Shaping a minibinder for an AraC family regulator

Much of this site is an oily surface of leucine, isoleucine and phenylalanine side chains, bordered by charged residues and loops. A binder must cover the nonpolar parts closely without stranding polar groups away from water. The target is an AraC family transcriptional regulator from Paraburkholderia phenoliruptrix, possibly a single domain of it. All structures and binding outcomes here are computed, not measured.

Target: MTLHQAFWHGGAPFGCALAQQIFAVPEYHWTLSEVAQAVGTDTGTLQMRLFREAYSFASSLKRCRMLRLFLSALSEDIPPPDLSPSVRNPHRLDSMFKAAFQTRLTIIEQCRLPTLTERSMKRTGNEFQMRNAPDVVSIKSR

Starting binder, 63 residues: KLKISAEVLIKVAEDQGEPSYEHLLEILEQLEKEYKDSDDEDDKKYYKKVKIIKKAQKNFMKN

Predicted starting complex, target first:
């Protein structure tokens, strides 16, 4: 679904569609004027729509970027977004992360867990529990 | 298993617009329970790590 379709014809809040796009490409230089242009409106109308939905552009952008850093820190296989062009200095990212999560990115990286062993999943109950676990089936079915 | 769950959460966030931290919390609570009841010293370390991750996620959800 395009941002234009989500703004004019979408069944879900526009703020969710915008957050989805930002979350997918957090490194992109998102600006309010570019989003307003993409949906065919002015920035004032766009900001009013976001406020009506309890969103703000600046807050949504920051939250999506911080969430992507958090999730990348939990797994070595998830490449971190390169957010250095989006801030004036690298210490700013650490400050933003600490404000959002009340801990440091390096501490979360030190908390990476090993993959659960297949042994605990091979038990008959664990195989059934794995299919009913919220990470795969429940998440997809939403 | 946690890294697999993080990839699923990213996919869900891309599909649904807002990341479902409830699913991450449920996974972390399940892992926490499994590690808490273990006598293995390594599992006690993972229990402490899961608690740190869980607290960080709860703080994020309050913002």
């Amino acid at each position: 679904m395009t941002l234009h379709q989500a703004f004019w014809h979408g069944g879900a809040p526009f703020g969710c569609a915008l957050a989805q796009q930002i979350f997918a490409v957090p490194e992109y230089h998102w600006t309010l004027s570019e989003v307003a242009q993409a949906v065919g409106t002015d920035t004032g109308t766009l900001q009013m729509r976001l406020f009506r939905e309890a969103y703000s552009f600046a807050s949504s952008l920051k939250r999506c970027r911080m969430l992507r850093l958090f999730l990348s820190a939990l797994s070595e296989d998830i490449p971190p977004p390169d957010l250095s062009p989006s801030v004036r200095n690298p210490h700013r990212l650490d400050s933003m992360f600490k404000a959002a999560f009340q801990t440091r990115l390096t501490i979360i990286e030190q908390c990476r867990l090993p993959t659960l062993t297949e042994r605990s999943m091979k038990r008959t109950g664990n195989e059934f529990q794995m299919r009913n676990a919220p990470d795969v089936v429940s998440i997809k079915s939403r | 298993k946690l890294k697999i769950s993080a990839e699923v959460l990213i996919k869900v966030a891309e599909d649904q617009g807002e990341p479902s931290y409830e699913h991450l919390l449920e996974i972390l609570e399940q892992l926490e329970k499994e590690y808490k009841d273990s006598d293995d010293e390594d599992d006690k370390k993972y229990y402490k790590k899961v608690k740190i991750i869980k607290k960080a996620q709860k703080n994020f959800m309050k913002n």

The binder has three helices. Each step mutates the reference, meaning the best design so far, and is compared with it. Mutations are always in the binder and carry forward only when the reference is replaced.

Step 1. With Tyr21→Glu and Phe60→Lys, would the binder hold the target more firmly?

Result: No, predicted binding is far weaker. In the reference, loop residue Tyr21 rests against target Leu67, while Phe60 in helix 3 contacts target Arg63, Leu67, Ala100 and Phe101. The variant cannot be placed reliably. Charges probably suit this largely nonpolar patch poorly, though either mutation could be responsible.

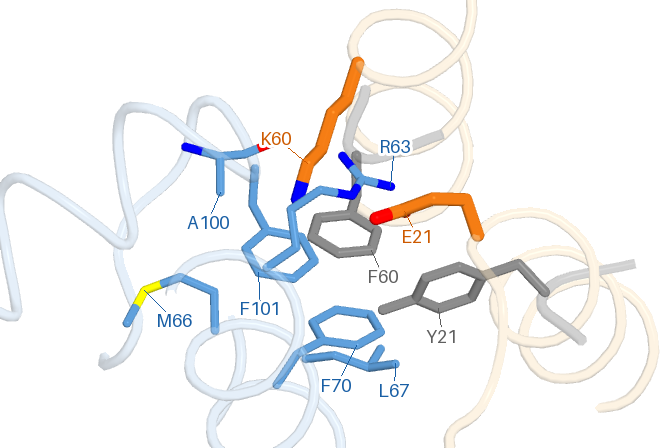
Phe60→Lys and Tyr21→Glu overlaid on the earlier pose near target Arg63, Leu67 and Phe101, with old side chains gray, new ones orange and target residues blue. Each close-up shows one of several predicted models, with close polar atoms joined by dashes; the discussion ignores those that don't recur across predictions.

Step 2. Do Lys3→Ser and Ile27→Thr improve recognition of the target?

Result: No, predicted recognition is essentially unaffected. Binder Lys3 touches target Ser75 and forms a salt bridge with Asp77; in the repositioned variant, serine only grazes target Ala54. Position 27 in helix 2 makes no lasting contact either way. The salt bridge appears dispensable.

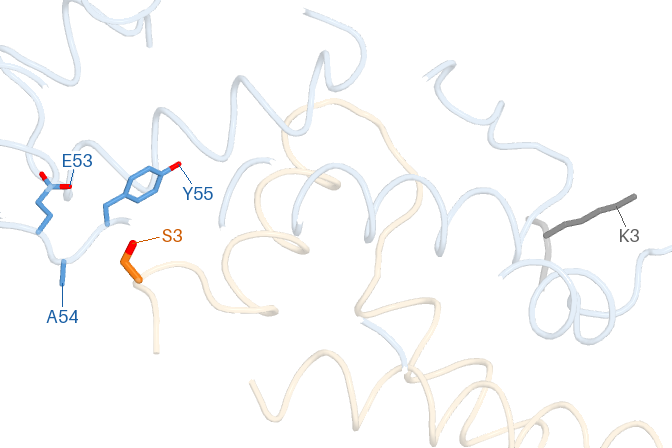
Lys3→Ser near target Glu53, Ala54 and Tyr55, with the old binder overlaid on the new pose.

Step 3. Is the combination of Lys1→Leu and Ala6→Trp neutral for binding?

Result: Yes, it is predicted to be neutral. The binder's terminal Lys1 lies against target Thr115, Leu116 and Met121, and Ala6 in helix 1 skims target Leu71, Leu74 and Ile78. The binder moves, and neither replacement finds a steady partner, so the added nonpolar surface seems to go unused.

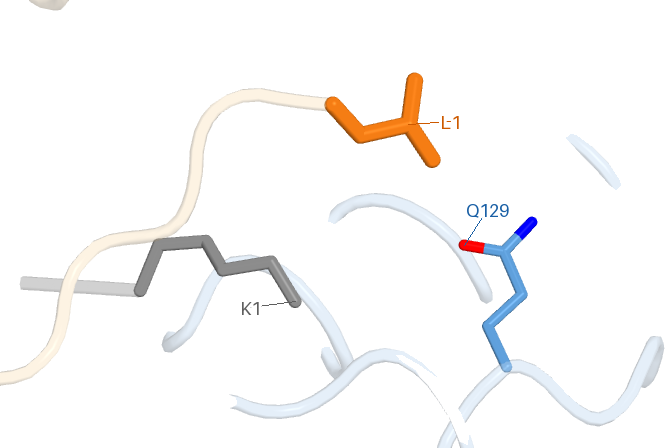
Lys1→Leu near target Gln129, with the old binder overlaid on the new pose.

Step 4. Which binds more strongly, the reference or a variant with Leu2→Ile and Glu18→Val?

Result: Neither; they look equivalent in the prediction. Binder position 2 trades target Leu113 for a glancing contact with Ala54, while loop position 18, previously unengaged, reaches target Ile78. As the binder resettles, its Val12 meets target Phe23 and its Ile10 leaves target Leu71 and Ile78. Gains and losses may cancel.

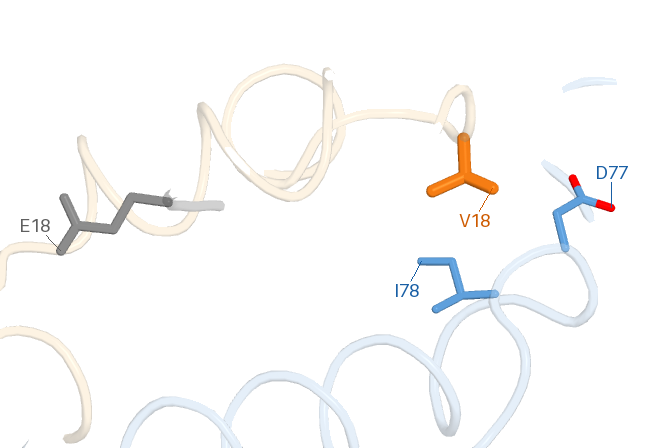
Glu18→Val near target Asp77 and Ile78, with the old binder overlaid on the new pose.

Step 5. Should Leu24→Met with Glu34→Asp take priority when choosing binders to make?

Result: There is no particular reason, as predicted binding is unchanged. Both positions are in helix 2. Leu24 brushes target Phe70, Leu71 and Leu74, whereas flexible methionine settles against target Leu67 and Leu71. Position 34 stays unengaged. A salt bridge from binder Asp43 to target Arg119 appears in the shifted complex, with no evident net benefit.

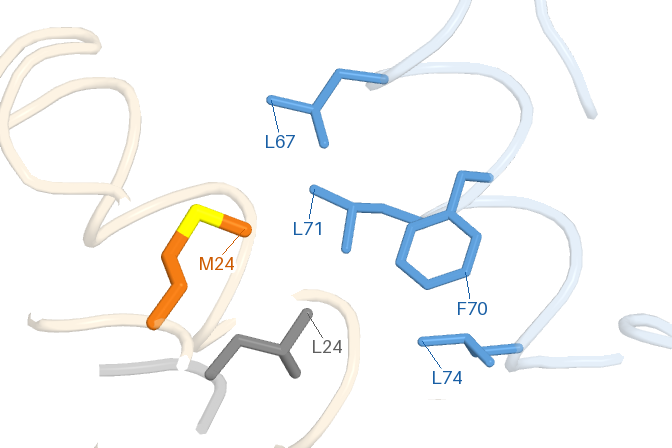
Leu24→Met beside target Leu67, Phe70, Leu71 and Leu74.

Step 6. Do Glu18→Lys and Ala56→Arg make the binder less sticky toward the target?

Result: Yes, it is predicted to be much less sticky. Binder Glu18 has no steady partner, but Ala56 in helix 3 sits against target Phe101. No dependable complex emerges for the variant. A long, charged arginine plausibly cannot fit where a methyl group meets a ring, although the charge reversal at 18 may contribute.

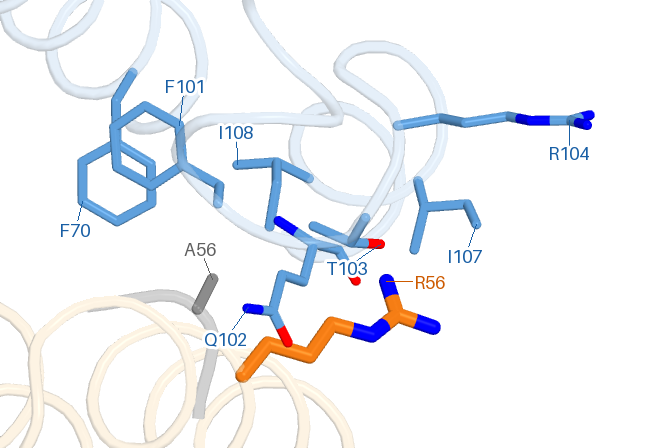
Ala56→Arg overlaid on the earlier pose near target Phe70, Phe101 and Ile107.

Step 7. Would Val8→Glu give the binder a firmer hold?

Result: No, the predicted hold is about as firm as before. Neither side chain at this helix 1 position engages the target steadily, which may be why a charge is tolerated. The binder adjusts, bringing its Ala6 onto target Ile78 and taking its Ile10 off target Leu71.

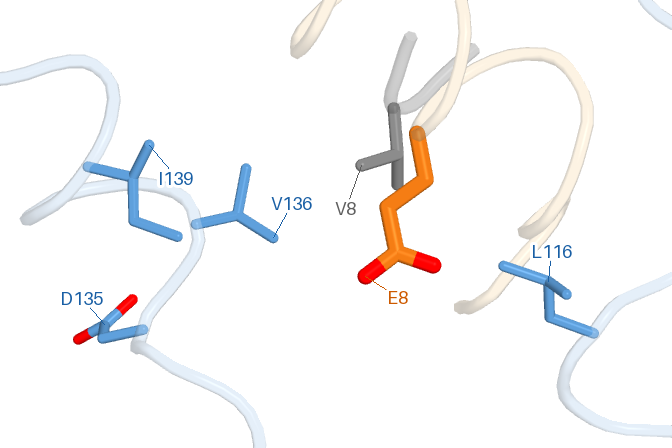
Val8→Glu shown with target Leu116, Asp135, Val136 and Ile139.

Step 8. Does Glu7→Asp improve recognition of the target?

Result: No, computed recognition stays much the same. Glu7 in helix 1 touches target Ile78 but lies near the like-charged Asp77. The shorter aspartate has neither interaction, perhaps shedding a repulsion along with a useful contact. In the new placement, binder Asp43 pairs with target Arg123.

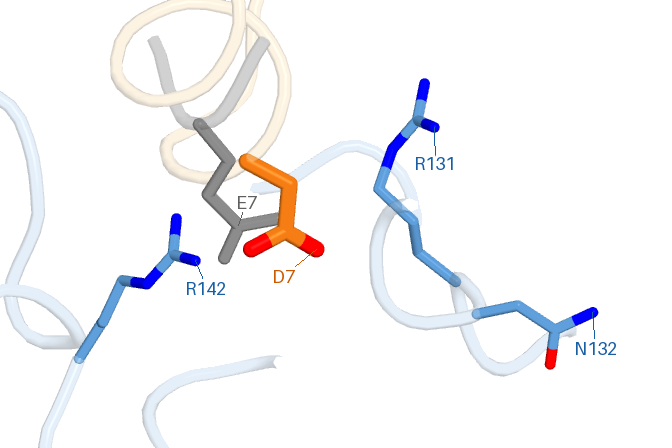
Glu7→Asp shown with target Arg131, Asn132 and Arg142, with the old binder overlaid on the new pose.

Step 9. Is the combination of Val8→Asp and Ile10→Tyr neutral for binding?

Result: No, it is predicted to be beneficial, and this variant becomes the reference. Binder position 8 remains unengaged. Ile10 in helix 1 contacts target Leu71 and Ile78, while tyrosine keeps only Ile78 as the binder shifts. These contacts do not explain the gain, and neither mutation can claim it alone.

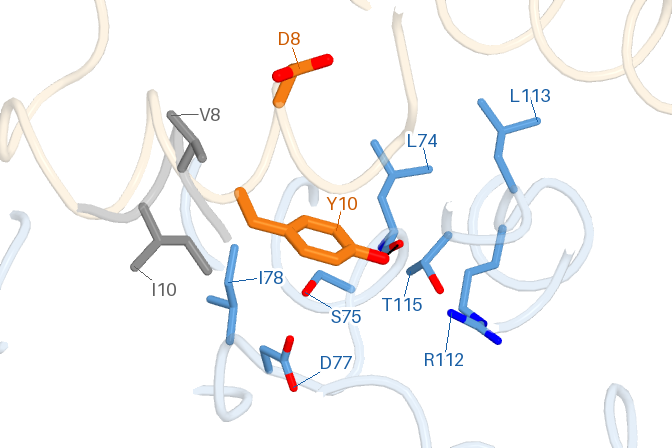
Ile10→Tyr and Val8→Asp shown with target Leu74, Asp77, Ile78 and Leu113, with the old binder overlaid on the new pose.

Step 10. Which binds more strongly, the reference or a variant with Ser5→Thr and Tyr10→Ile?

Result: Neither is predicted to have the edge. Binder loop position 5 has no lasting partner in either form. Restoring isoleucine at 10 exchanges target Ile78 for faint contact with Phe23 and Leu71, and the binder moves again. This cautions against crediting tyrosine alone for step 9. The reference keeps Tyr10.

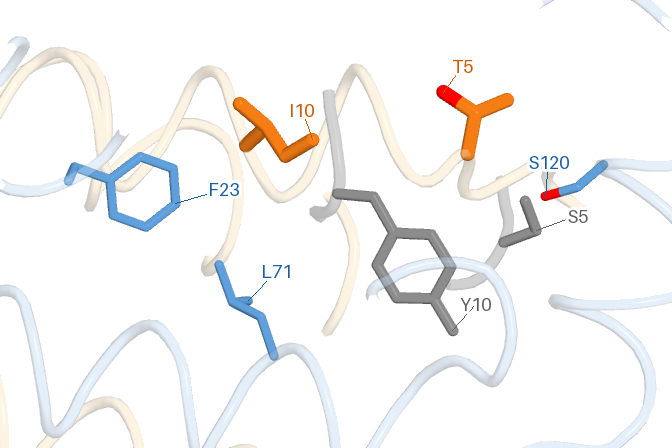
Tyr10→Ile and Ser5→Thr shown with target Phe23, Leu71 and Ser120, with the old binder overlaid on the new pose.

Step 11. Should Ile4→Val with Glu18→Asp take priority?

Result: Yes, predicted binding rises, and both mutations enter the reference. Binder Ile4 is unengaged, whereas Val4 hydrogen-bonds through its backbone to target Arg119. Position 18 moves from grazing target Ala19 to grazing Tyr55. Binder Pro19 leaves target Phe23 and Leu67, while Tyr10 gains target Phe23 and Arg68. The benefit may come from this reseating, and cannot be assigned to one mutation.

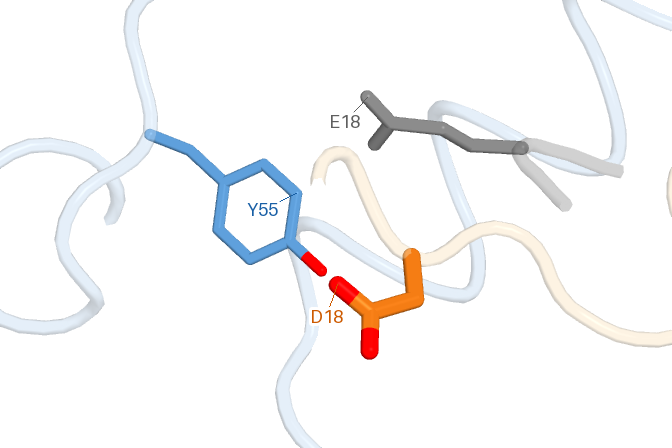
Glu18→Asp near target Tyr55, with the old binder overlaid on the new pose.

Step 12. Do Pro19→Gln and Leu31→Tyr make the binder less sticky?

Result: Yes, predicted stickiness drops sharply. Binder Pro19 now rests on target Tyr55 and hydrogen-bonds through its backbone to target Arg63; glutamine does neither. In helix 2, Leu31 skims target Leu113 and Arg119, while tyrosine contacts Leu113 and Leu116 and bonds to the backbone of Pro114. Yet the binder shifts, and its Tyr10 loses target Phe23 and Arg68. Removing proline may loosen the loop, or the larger tyrosine may displace the binder.

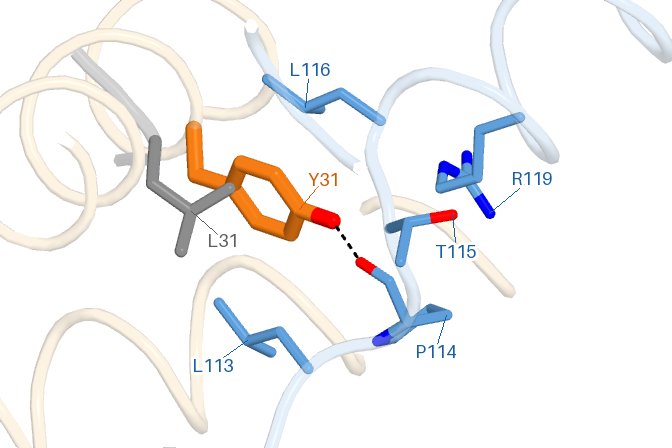
Leu31→Tyr near target Leu113, Pro114 and Leu116, with the old binder overlaid on the new pose.

Step 13. With Asp15→Glu and Ile53→Leu, would the binder hold on more firmly?

Result: No, it is expected to hold less firmly. Asp15 in helix 1 makes a backbone hydrogen bond to target Gln20, which glutamate loses. Ile53 in helix 3 nestles among target Phe70, Leu74, Cys111 and Leu113. Leucine keeps these and adds Ile108, but binder Ala56 loses target Phe70. Either mutation could account for the decline.

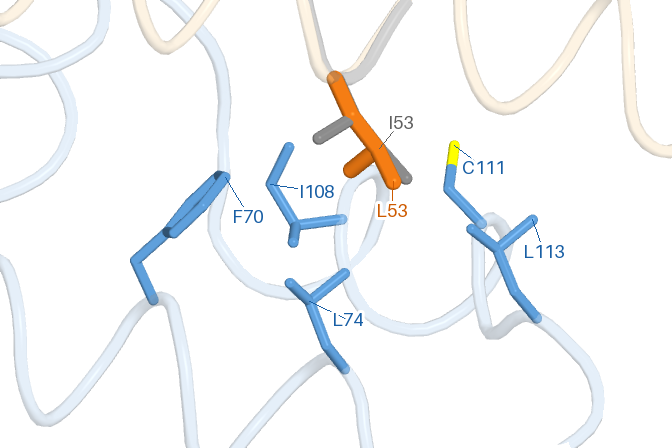
Ile53→Leu among target Phe70, Leu74, Ile108, Cys111 and Leu113.

Step 14. Do Val4→Leu and Ala13→Leu improve recognition?

Result: No, predicted recognition worsens. Binder position 4 loses its backbone bond to target Arg119. Position 13 in helix 1 touches target Phe23 as either alanine or leucine, but the binder moves and its Tyr10 leaves target Phe23 and Arg68. Extra bulk at 13 may push the helix away, though the effects are not separated.

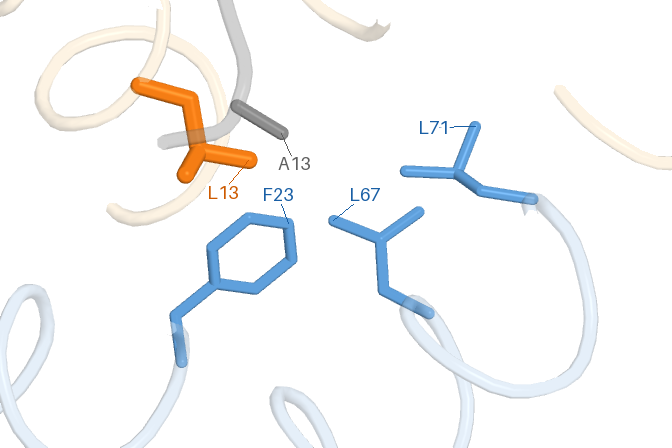
Ala13→Leu beside target Phe23, Leu67 and Leu71.

Step 15. Is Ile53→Leu by itself a neutral change?

Result: No, it is predicted to be detrimental. Leucine again adds target Ile108 to the pocket contacts of isoleucine, while binder Tyr10 loses target Phe23 and Arg68. This mutation could therefore explain step 13 without Asp15→Glu. The side chains are isomers, so the pocket apparently prefers isoleucine's shape, which branches closer to the backbone.

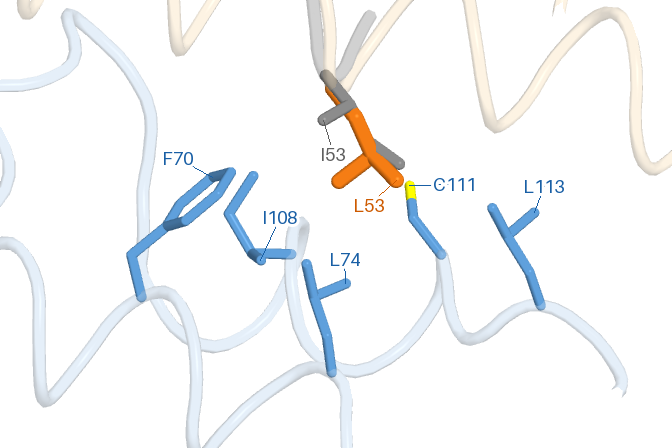
Ile53→Leu as a single mutation, with target Phe70, Leu74, Ile108, Cys111 and Leu113.

Step 16. Which binds more strongly, the reference or the Val4→Tyr variant?

Result: The variant is predicted to be stronger and becomes the reference. Valine and tyrosine both hydrogen-bond to target Arg119 through the binder's backbone, and the ring gains no steady partner. The improvement belongs to this mutation, but the contacts leave it unexplained.

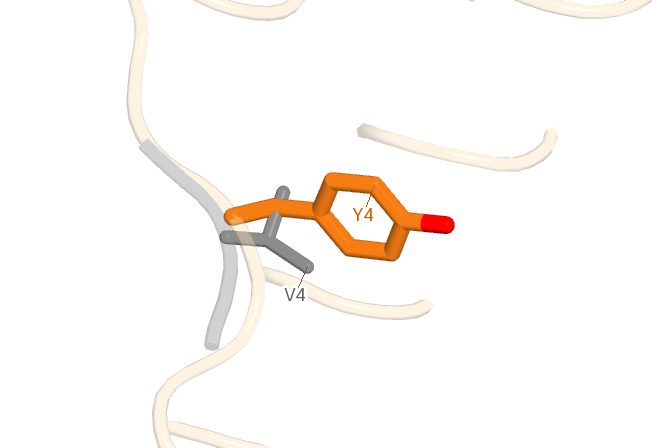
Val4→Tyr, with no target residue near enough to be drawn.

Step 17. Should Leu24→Phe take priority?

Result: No, predicted binding falls steeply. Binder Leu24 lies against target Leu67, whereas phenylalanine meets target Phe70 and Leu74 with the binder docked differently. Since methionine was tolerated in step 5, on an earlier reference, the likely problem is a broad, rigid ring where a pliable chain fits.

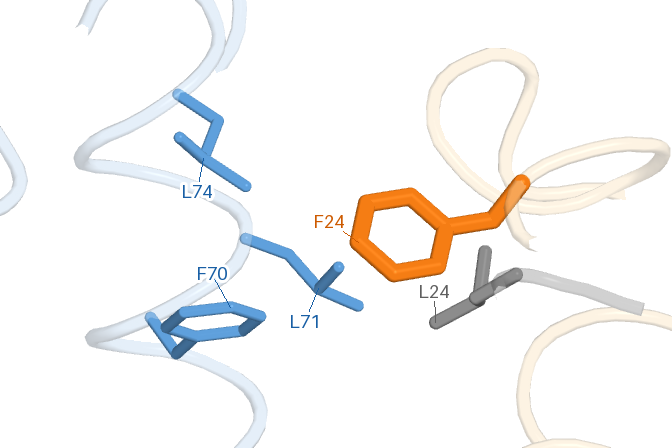
Leu24→Phe near target Phe70, Leu71 and Leu74, with the old binder overlaid on the new pose.

Step 18. Do Lys11→Glu and Phe60→Leu make the binder less sticky?

Result: Yes, the modelled binder is less sticky. Position 11 in helix 1 is unengaged either way. Leucine at 60 keeps contact with target Arg63, Leu67 and Phe101 and the bond to Ala100, but loses the backbone bond to Arg63. Binder Gly17 and Pro19 also lose their bonds to target Tyr55 and Arg63, respectively. The ring may fill this patch better, though the charge reversal could matter too.

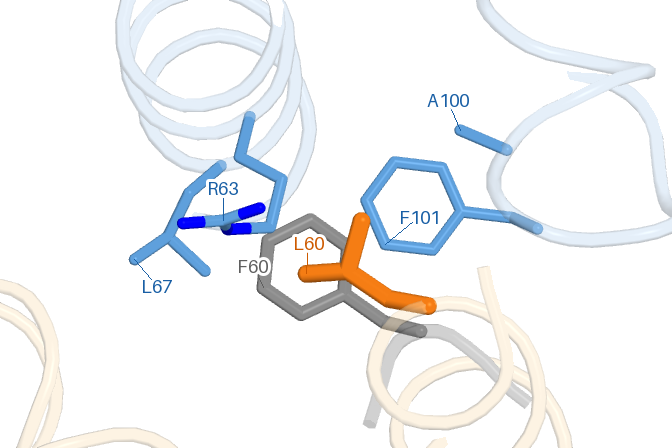
Phe60→Leu beside target Arg63, Leu67, Ala100 and Phe101.

Step 19. Would Tyr46→Trp give the binder a firmer hold?

Result: No, the predicted hold is weaker. Tyr46 in helix 3 lies against target Leu113 and Pro114. Tryptophan also reaches Arg112, but binder Val50 loses target Leu113 and binder Ala56 loses target Phe70. The larger ring may lever the helix out of its close fit.

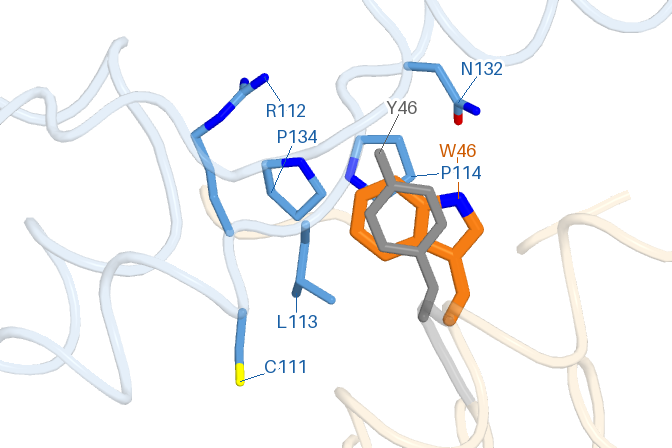
Tyr46→Trp near target Arg112, Leu113 and Pro114.

The best design is the reference from step 16, carrying Ile4→Tyr, Val8→Asp, Ile10→Tyr and Glu18→Asp relative to the start. It is predicted to bind far better than the starting binder, and its interface is modelled with confidence.

Final binder: KLKYSAEDLYKVAEDQGDPSYEHLLEILEQLEKEYKDSDDEDDKKYYKKVKIIKKAQKNFMKN

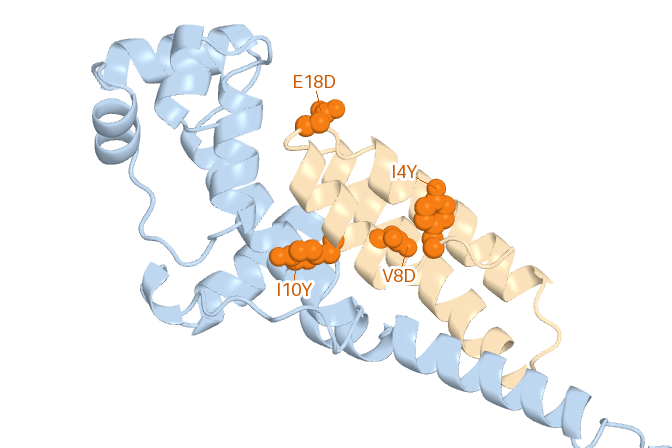
The final complex, with the target pale blue, the binder pale orange and side chains that differ from the start as orange spheres.

The predictions favor a closely fitted nonpolar face on binder helix 3: tyrosine rather than tryptophan at 46 against target Leu113 and Pro114, and isoleucine rather than leucine at 53 beside target Phe70, Leu74 and Cys111. Paired mutations suggest keeping a small alanine at 56 and an aromatic phenylalanine at 60, both against target Phe101.

Elsewhere, the favored binder sets Tyr10 and a small Ala13 against target Phe23, Pro19 against target Tyr55, and Tyr21 and an aliphatic Leu24 against target Leu67. Tyrosine is preferred to valine at binder position 4, whose backbone meets target Arg119, and position 8 accepts an acidic side chain. The predictions argue against phenylalanine at 24 and, less specifically, against charges at 21, 56 and 60 or added bulk at 13. Touching more target residues is not enough, because a new contact can coincide with a poorer fit across the rest of the interface.